# Fitting a helical minibinder to a mixed β-sheet surface

A β-sheet face that mixes greasy, polar and charged side chains poses a chemical problem: a binder must cover the hydrocarbon without stranding polar groups away from water. The target here, a bacterial protein annotated as containing a calcium/calmodulin-dependent protein kinase II association domain, presents such a face. All structures are computed, and each effect comes from comparing predicted interfaces, with nothing measured.

Target sequence: MRSKTFLGILGATATLALVTGCSSSTAAPPKQAPSKQDVAALFPAWNAALATGDADKVADLYAPDAVLLPTVSDKVRTTRADIVDYFKHFLENKPSGTIESEVISVLDQDSAINAGIYRFALTKDGKTQEVRARYTFVYELRDGKWLIVNHHSSAMPGKA

Starting binder: QYYYYYNGREFEELDQEYLQALERFLARAAREGMSRRERIAEVARIAERYDDRFFEYMERRRR

This is the structural model for those sequences.
Amino acid sequence: MRSKTFLGILGATATLALVTGCSSSTAAPPKQAPSKQDVAALFPAWNAALATGDADKVADLYAPDAVLLPTVSDKVRTTRADIVDYFKHFLENKPSGTIESEVISVLDQDSAINAGIYRFALTKDGKTQEVRARYTFVYELRDGKWLIVNHHSSAMPGKA
Amino acid sequence: QYYYYYNGREFEELDQEYLQALERFLARAAREGMSRRERIAEVARIAERYDDRFFEYMERRRR
């Protein structure tokens, strides 16, 4: 039984909460640390950006000072241009990711870590392959948005 | 450009050791109030350590 028990009482206790909710549109940081569920939700958003096939949309989820450390790479990526370049090549494989195991640690109100193992379905020339990797995402809240400030990824064998 | 697919119980064991190392470290880091930079550096070091063990294991299986 699905319940929409949120009260649809219109015009009842519309207290002054609506009036006091009109704080300036300045981006205020959250006063409470995120839940582990809030942090976990950042991966599906990143994975959806991959599905667009647009390297700039993926890079938009990274902070300007983010560091990307891919395991099978000849360089560490420390600029937006380098991160975009990495994803231009990675997205050629039409990657689709799934978390296998995650360990989430909320560091403070403005930062968190999600580390663990994910896998990607990669498709090239009509063939789909699976790659498993150890990952670390470090997130920071920047101007009301959770951005990746550090991303380490290392490919490892997975089940075919 | 090197993506590998393997079946192996040994990789599941490395996965478990990695996840346990992460959990133990992050719990300790929280108890000690370790700085964000130290936590990031050590999480990266843990991942690198298990990458090294993975590649060592792969080389031994080829021999």

The 63-residue binder has a tyrosine-rich N-terminal loop and two helices. Each mutant is built on and compared with the baseline, the best design so far.

## The N-terminal loop and the start of helix 1

The first mutant combines p.Tyr5Lys and p.Ala47Pro. Loop residue Tyr5 rests on target Glu130 and Val131, while Ala47 in helix 2 grazes target Arg134 and His152. Following these mutations, the complex shows impaired predicted binding. The binder can no longer be placed reliably. Proline may disrupt the helix and lysine removes an aromatic contact, but their effects cannot be separated.

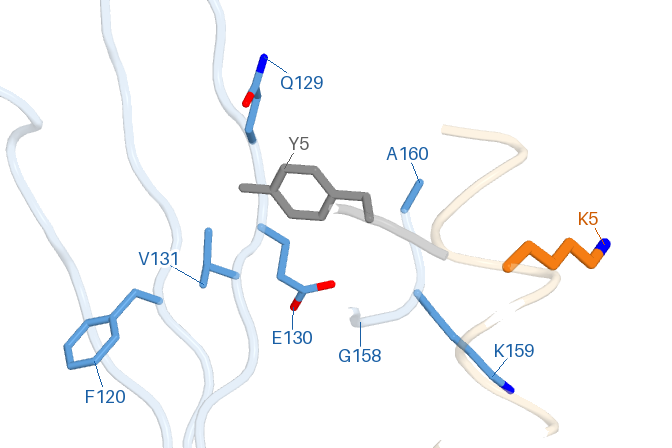
The p.Tyr5Lys site, laid onto the earlier pose near target Glu130 and Val131, with the old side chain gray, the new one orange and target residues blue. Throughout, dashed lines are the polar contacts of just the one model drawn; the description keeps to bonds found in a majority of the models.

Next, p.Tyr6Lys replaces a loop residue with no lasting target contact. This seems not to matter for predicted binding. Lysine finds no partner either. The binder shifts, bringing its Tyr4 against target Gln129 and Glu130 while its Phe54 leaves target Met156, changes that may offset each other.

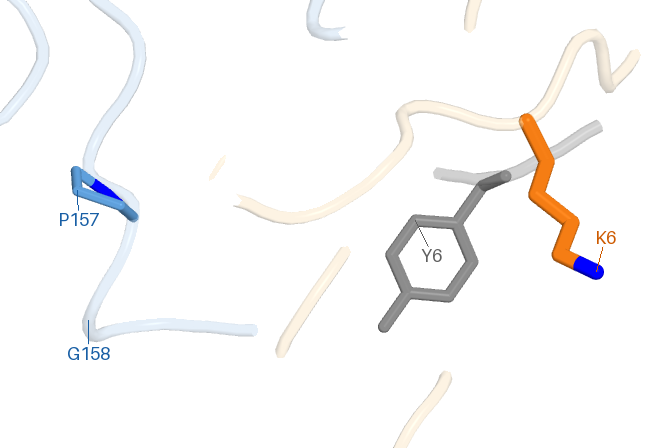
The p.Tyr6Lys site with target Pro157 and Gly158.

In helix 1, p.Phe11Tyr adds a hydroxyl to a ring with no regular target partner. The variant looks like neither a better nor a worse binder than the baseline in the prediction. The pose moves and tyrosine meets target Arg132, apparently to little advantage.

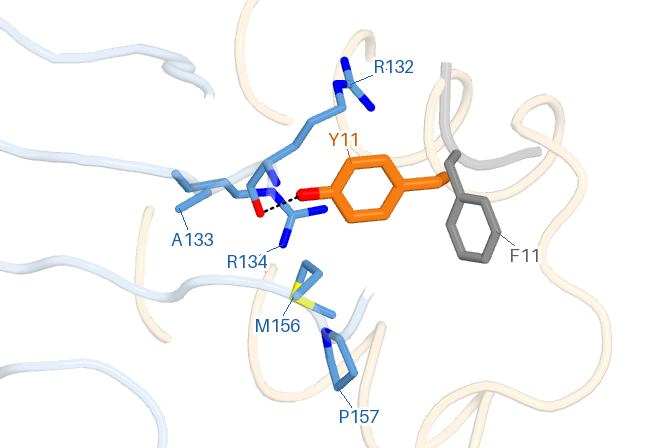
The p.Phe11Tyr site with target Arg132, Arg134 and Met156.

Arg9, at the start of helix 1, also has no persistent contact. If p.Arg9Pro is introduced, the predicted verdict is a large improvement, and this mutant becomes the baseline. Proline makes no steady contact either, so the contacts do not explain the gain. Its restricted backbone suits a helix's first turn and may help organize the binder.

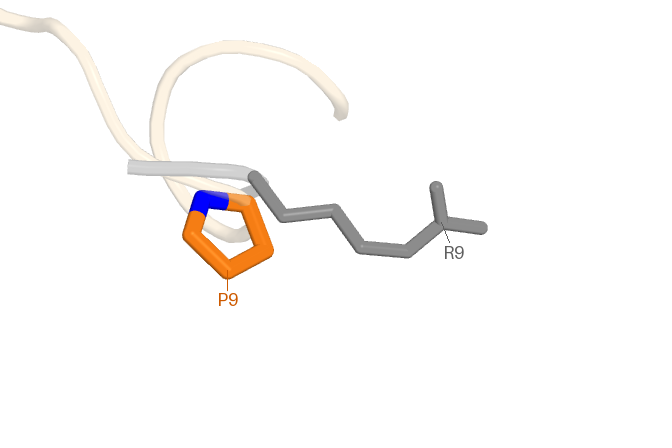
The p.Arg9Pro site, with no target residue close enough to draw.

## The two helices against the sheet

The mutations p.Gln1Asn and p.Leu26Phe come together. Gln1 touches target Ala160, and Leu26 in helix 1 lies on target Ser105. In this variant, the modelled interaction is strengthened, and both mutations are carried forward. Asn1 loses its contact, whereas Phe26 spreads over target Val103, Ile104, Ser105 and Ile113. Binder Val43 also gains target Thr136, while binder Leu19 leaves Gly116. Broader hydrophobic coverage by the ring is a plausible cause, though neither mutation is tested alone.

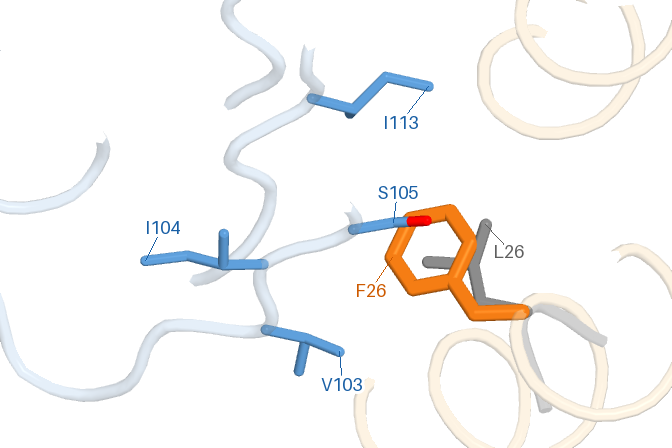
The p.Leu26Phe site with target Val103, Ile104, Ser105 and Ile113.

In helix 2, p.Phe54Tyr alters a ring lying against target Met156. Predicted affinity, with the baseline as reference, is maintained. Tyrosine keeps Met156 and adds target Arg134, but binder Asp15 loses its salt bridge to that arginine, and binder Tyr18 switches its hydrogen bond from the backbone of target Tyr135 to that of Gly116. Gains and losses seem to balance.

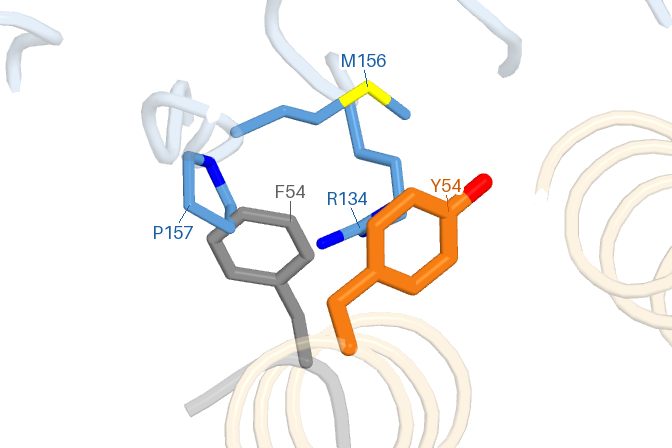
The p.Phe54Tyr site with target Arg134, Met156 and Pro157.

Another mutant pairs p.Phe11Tyr with p.Leu19Ile in helix 1. Phe11 has no stable partner, and Leu19 covers target Ser101 and Ile117. Following these mutations, the complex shows impaired computed binding. Tyr11 reaches target Pro157 and Ile19 adds target Val103, but the salt bridge from binder Asp15 to target Arg134 disappears. That loss also occurs in the neutral p.Phe54Tyr mutant, so it is an incomplete explanation.

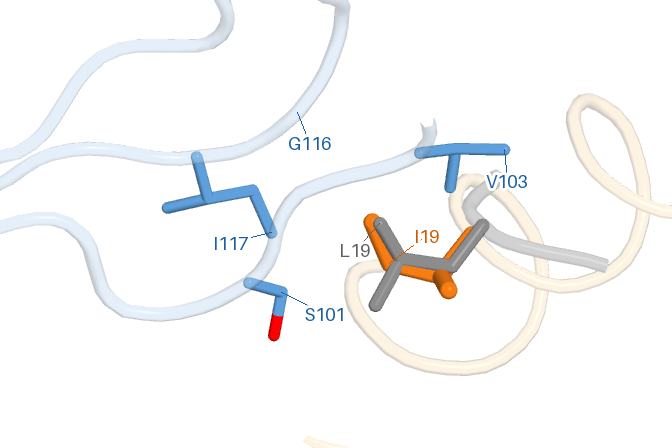
The p.Leu19Ile site with target Ser101, Val103, Gly116 and Ile117.

Now consider p.Tyr2Trp with p.Tyr18Glu. Tyr2 only brushes target Val72. Tyr18, in helix 1, lies against target Gly116, Ile117 and Arg134 and hydrogen-bonds to the Tyr135 backbone. The pair seems to hurt predicted binding severely. No dependable pose emerges. Glutamate is unlikely to replace both the ring's packing and the hydroxyl's hydrogen bond, although the tryptophan may contribute too.

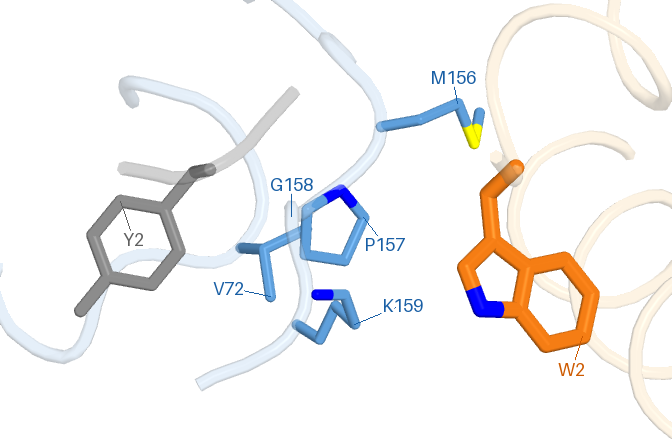
The p.Tyr2Trp site, laid onto the earlier pose near target Val72, Met156 and Pro157.

## The loop and the contacts along helix 2

The mutation p.Tyr4Val accompanies p.Val43Ala. Tyr4 forms a backbone-to-backbone hydrogen bond with target Met156, and Val43 in helix 2 sits on target Ile113 and Thr136. The variant looks like a much worse binder than the baseline in the prediction. Val4 loses the loop's attachment, and Ala43 scarcely reaches Ile113. A loosened loop and a gap beneath the helix may both be responsible.

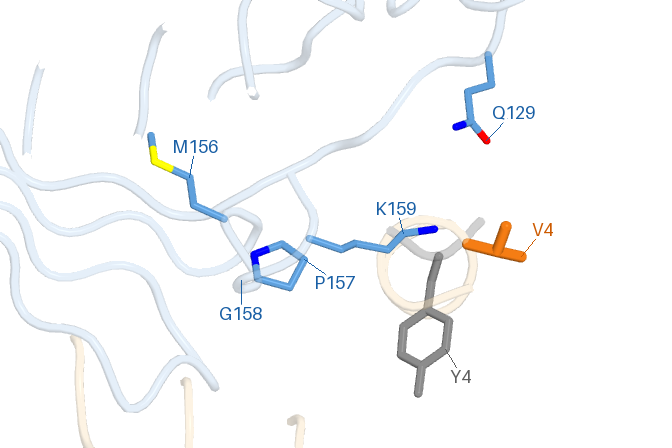
The p.Tyr4Val site with target Gln129, Met156 and Pro157.

A broader mutant carries p.Tyr2Trp, p.Leu19Phe, p.Arg36Asn and p.Ala47Thr. Tyr2 skims target Val72, Leu19 covers target Ser101 and Ile117, and Ala47 lightly touches target Thr136 and His152. Arg36, early in helix 2, lies on target Leu107, hydrogen-bonds to Ser111 and forms a salt bridge with Glu140. If these mutations are introduced, the computed verdict is severe impairment. The binder's placement becomes uncertain. Asparagine cannot form the salt bridge, and the bulkier residues may crowd the interface, but no single cause is established.

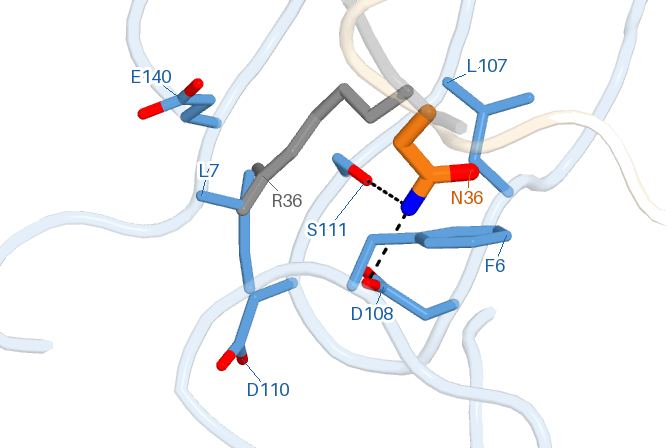
The p.Arg36Asn site with target Leu107, Asp108, Ser111 and Glu140.

The set p.Tyr2Asn, p.Tyr3Asn, p.Tyr6Lys and p.Leu19Ile mostly concerns the loop. Its tyrosines make glancing contacts: Tyr2 with target Val72, Tyr3 with target Val131 and Met156 through Gly158, and Tyr6 with target Arg132. Leu19 again covers target Ser101 and Ile117. In this variant, the predicted interaction is weakened. The pose shifts and the new loop residues hold no contacts, although Ile19 adds target Val103 and Gly116. Light aromatic contacts may matter collectively.

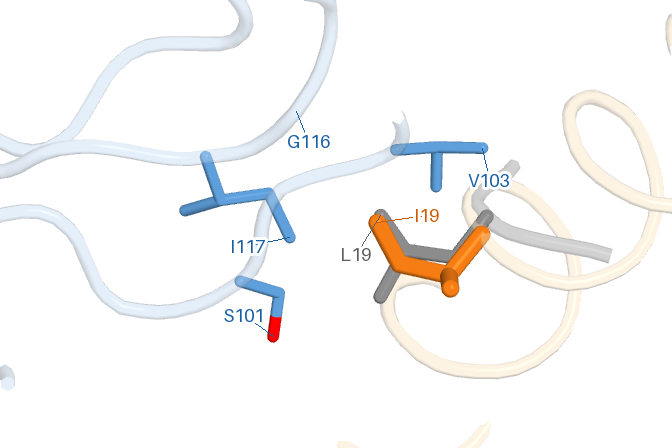
The p.Leu19Ile site in the loop mutant, with target Ser101, Val103, Gly116 and Ile117.

Next come p.Tyr4His and p.Asp51Glu. Tyr4 has its backbone bond to target Met156, while Asp51 in helix 2 forms a salt bridge with target Arg134 and a hydrogen bond with Ser154. Modelled affinity falls sharply relative to the baseline. Both replacements make only faint contact, and these bonds vanish. Glutamate keeps the charge, but its extra methylene may misplace the carboxylate; the loop mutation could also be responsible.

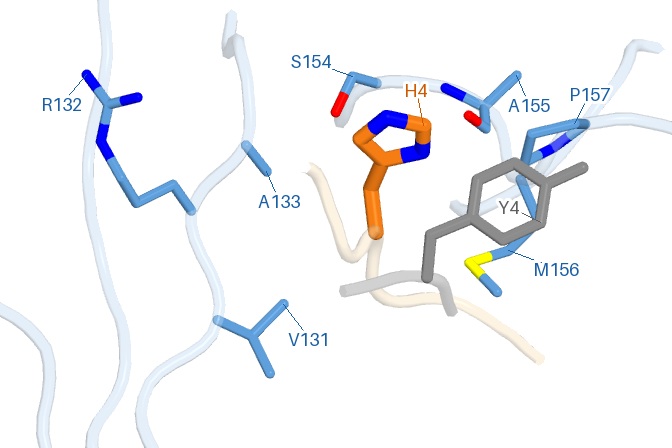
The p.Tyr4His site, with the old binder laid onto the new pose near target Ala155, Met156 and Pro157.

The single mutation p.Arg36Gln removes the charge from the residue that engages target Leu107, Ser111 and Glu140. Following it, the complex shows impaired predicted binding. Glutamine lies against target Leu107 and Val138 but forms neither the salt bridge nor the Ser111 hydrogen bond. A new hydrogen bond from binder Arg39 to target Ser105 does not make up the difference, suggesting that position 36 benefits from a positive charge.

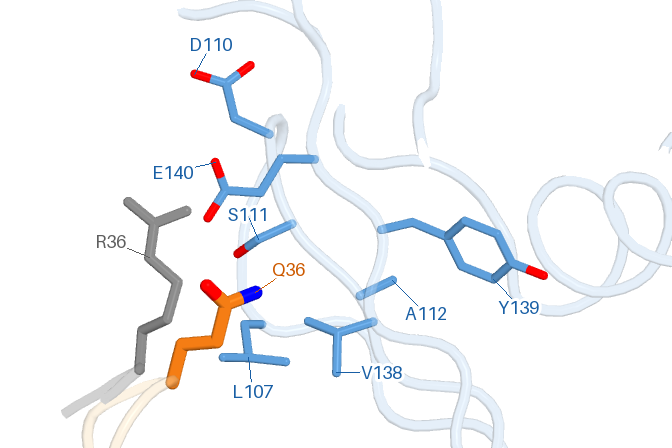
The p.Arg36Gln site with target Leu107, Ser111, Val138 and Glu140.

Back in the loop, p.Tyr3Asn joins p.Tyr4Val. Tyr3 grazes target Val131 and Met156 through Gly158, beside Tyr4's backbone bond to Met156. The pair seems to hurt computed binding. Asn3 only brushes Val131, and Val4 detaches. Although the lost bond involves backbone atoms, the tyrosine side chain may help position them.

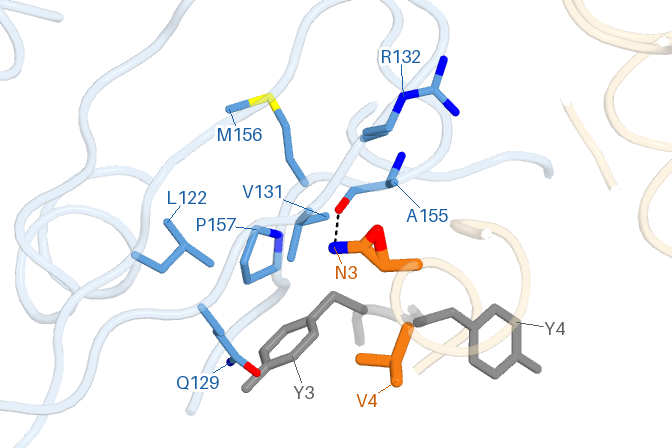
The p.Tyr3Asn and p.Tyr4Val sites with target Val131, Met156 and Pro157.

The neighbors p.Tyr50Arg and p.Asp51Glu change helix 2 where Tyr50 skims target Arg134 and Asp51 bonds to target Arg134 and Ser154. The variant looks like a far worse binder than the baseline in the prediction. It has no reliable pose. The new arginine may repel Arg134 while glutamate disturbs the salt bridge. Both mutants carrying Glu51 fare badly, but neither isolates it.

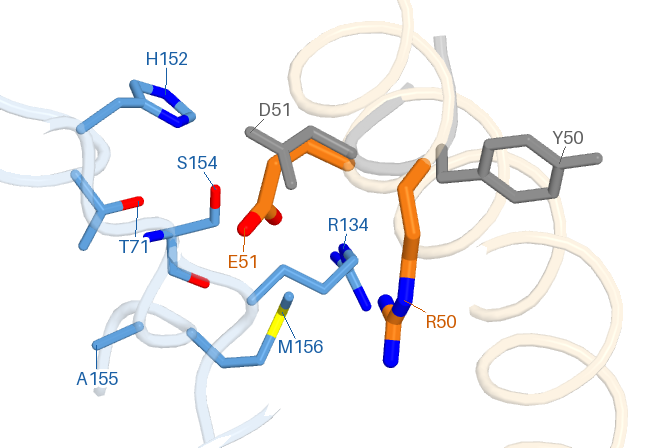
The p.Tyr50Arg and p.Asp51Glu sites, laid onto the earlier pose near target Arg134, His152 and Ser154.

## The sheet-facing sides of the helices

This mutant combines p.Tyr3Asn, p.Arg39Gln, p.Ala44Phe and p.Phe54Tyr. Tyr3 has its light loop contacts, Arg39 rests on target Leu107, Ala44 has no steady partner, and Phe54 touches target Met156. If these mutations are introduced, the predicted verdict is improvement, and all four enter the baseline.

The pose shifts, with Phe44 covering target Thr136, Val138, Asn150 and His152. Gln39 keeps Leu107, Tyr54 moves to target Arg134, and Asn3 loses contact. Binder Asp15 gives up its salt bridge to Arg134. Filling the space beside position 44 is the likeliest benefit, especially as p.Phe54Tyr alone is neutral, but this remains an inference.

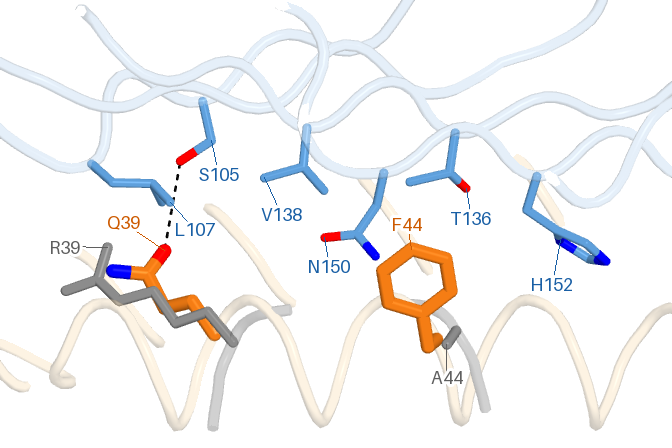
The p.Ala44Phe and p.Arg39Gln sites with target Leu107, Thr136, Val138, Asn150 and His152.

Now p.Arg36Lys replaces an arginine that touches target Ser111 and forms salt bridges with Asp108 and Glu140. In this variant, the modelled interaction is preserved, and the baseline stays. Lysine loses Asp108 but keeps the Glu140 bridge and lies against target Leu107 and Ser111. Set beside the glutamine result, this suggests that a long, positive side chain matters more than arginine specifically.

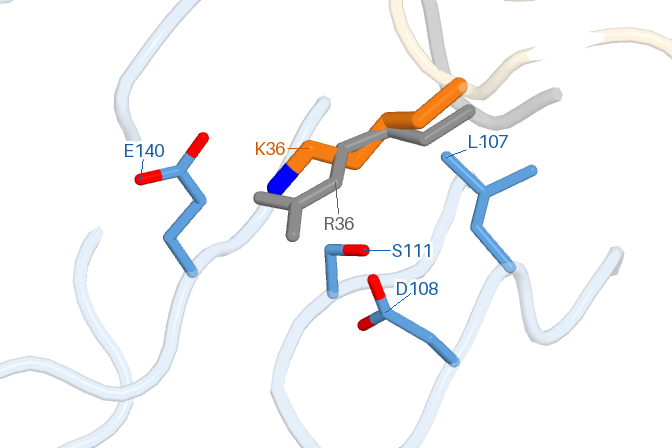
The p.Arg36Lys site with target Leu107, Asp108, Ser111 and Glu140.

The pair p.Leu19Ile and p.Met58Ala changes Leu19, on target Ser101 and Ile117, and Met58 in helix 2, on target Met156. Predicted affinity is maintained relative to the baseline, and neither mutation is kept. Ile19 adds target Val103 and Gly116, while Ala58 loses contact. The effects may cancel or both be small; isoleucine's extra contacts accompany no predicted gain in any mutant that carries it.

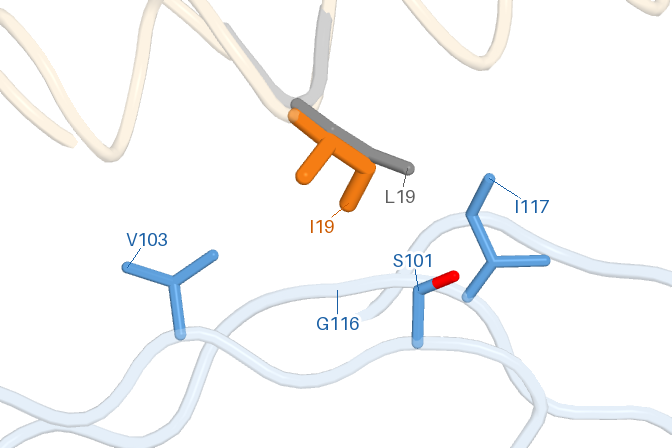
The p.Leu19Ile site, with the old binder laid onto the new pose near target Ser101, Val103, Gly116 and Ile117.

## What this target wants from a binder

The best design carries p.Gln1Asn, p.Tyr3Asn, p.Arg9Pro, p.Leu26Phe, p.Arg39Gln, p.Ala44Phe and p.Phe54Tyr. Its interface is modelled with confidence, and it is predicted to bind far better than the starting design.

Final binder: NYNYYYNGPEFEELDQEYLQALERFFARAAREGMSRREQIAEVFRIAERYDDRYFEYMERRRR

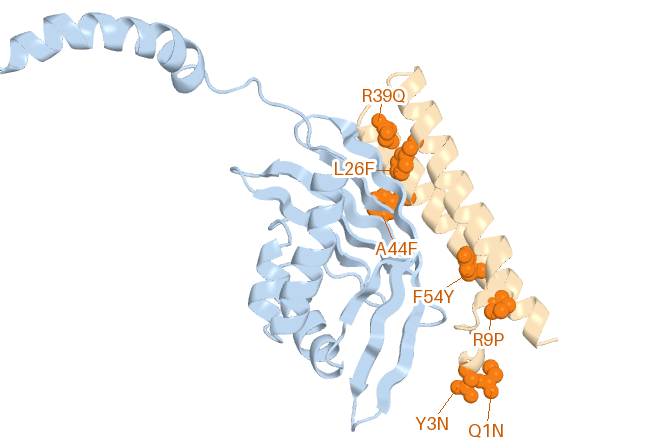
The final complex, with the target pale blue, the binder pale orange and side chains that differ from the start as orange spheres.

The predictions favor broad hydrophobic coverage of the sheet. Binder Phe26 covers target Val103 and Ile113, and binder Phe44 covers target Thr136, Val138 and His152, although both rings arrive alongside other mutations. Aliphatic residues at binder positions 19, 22, 40 and 43 complete this face, while binder Tyr18 combines ring packing with hydrogen bonds to the target backbone. Away from the contacts, proline at position 9 is strongly favored.

They also favor matched charges: arginine or lysine at binder position 36 for target Glu140, and aspartate at position 51 for target Arg134, His152 and Ser154. Binder Asp15 pairs with target Arg132 but is untested by mutation.

The predictions argue against neutralizing position 36. Less certainly, because the evidence comes from combined mutations, they discourage shrinking Val43, replacing Tyr4 or Tyr18, lengthening Asp51, placing a positive charge at position 50, putting proline within helix 2, or stripping several loop tyrosines at once.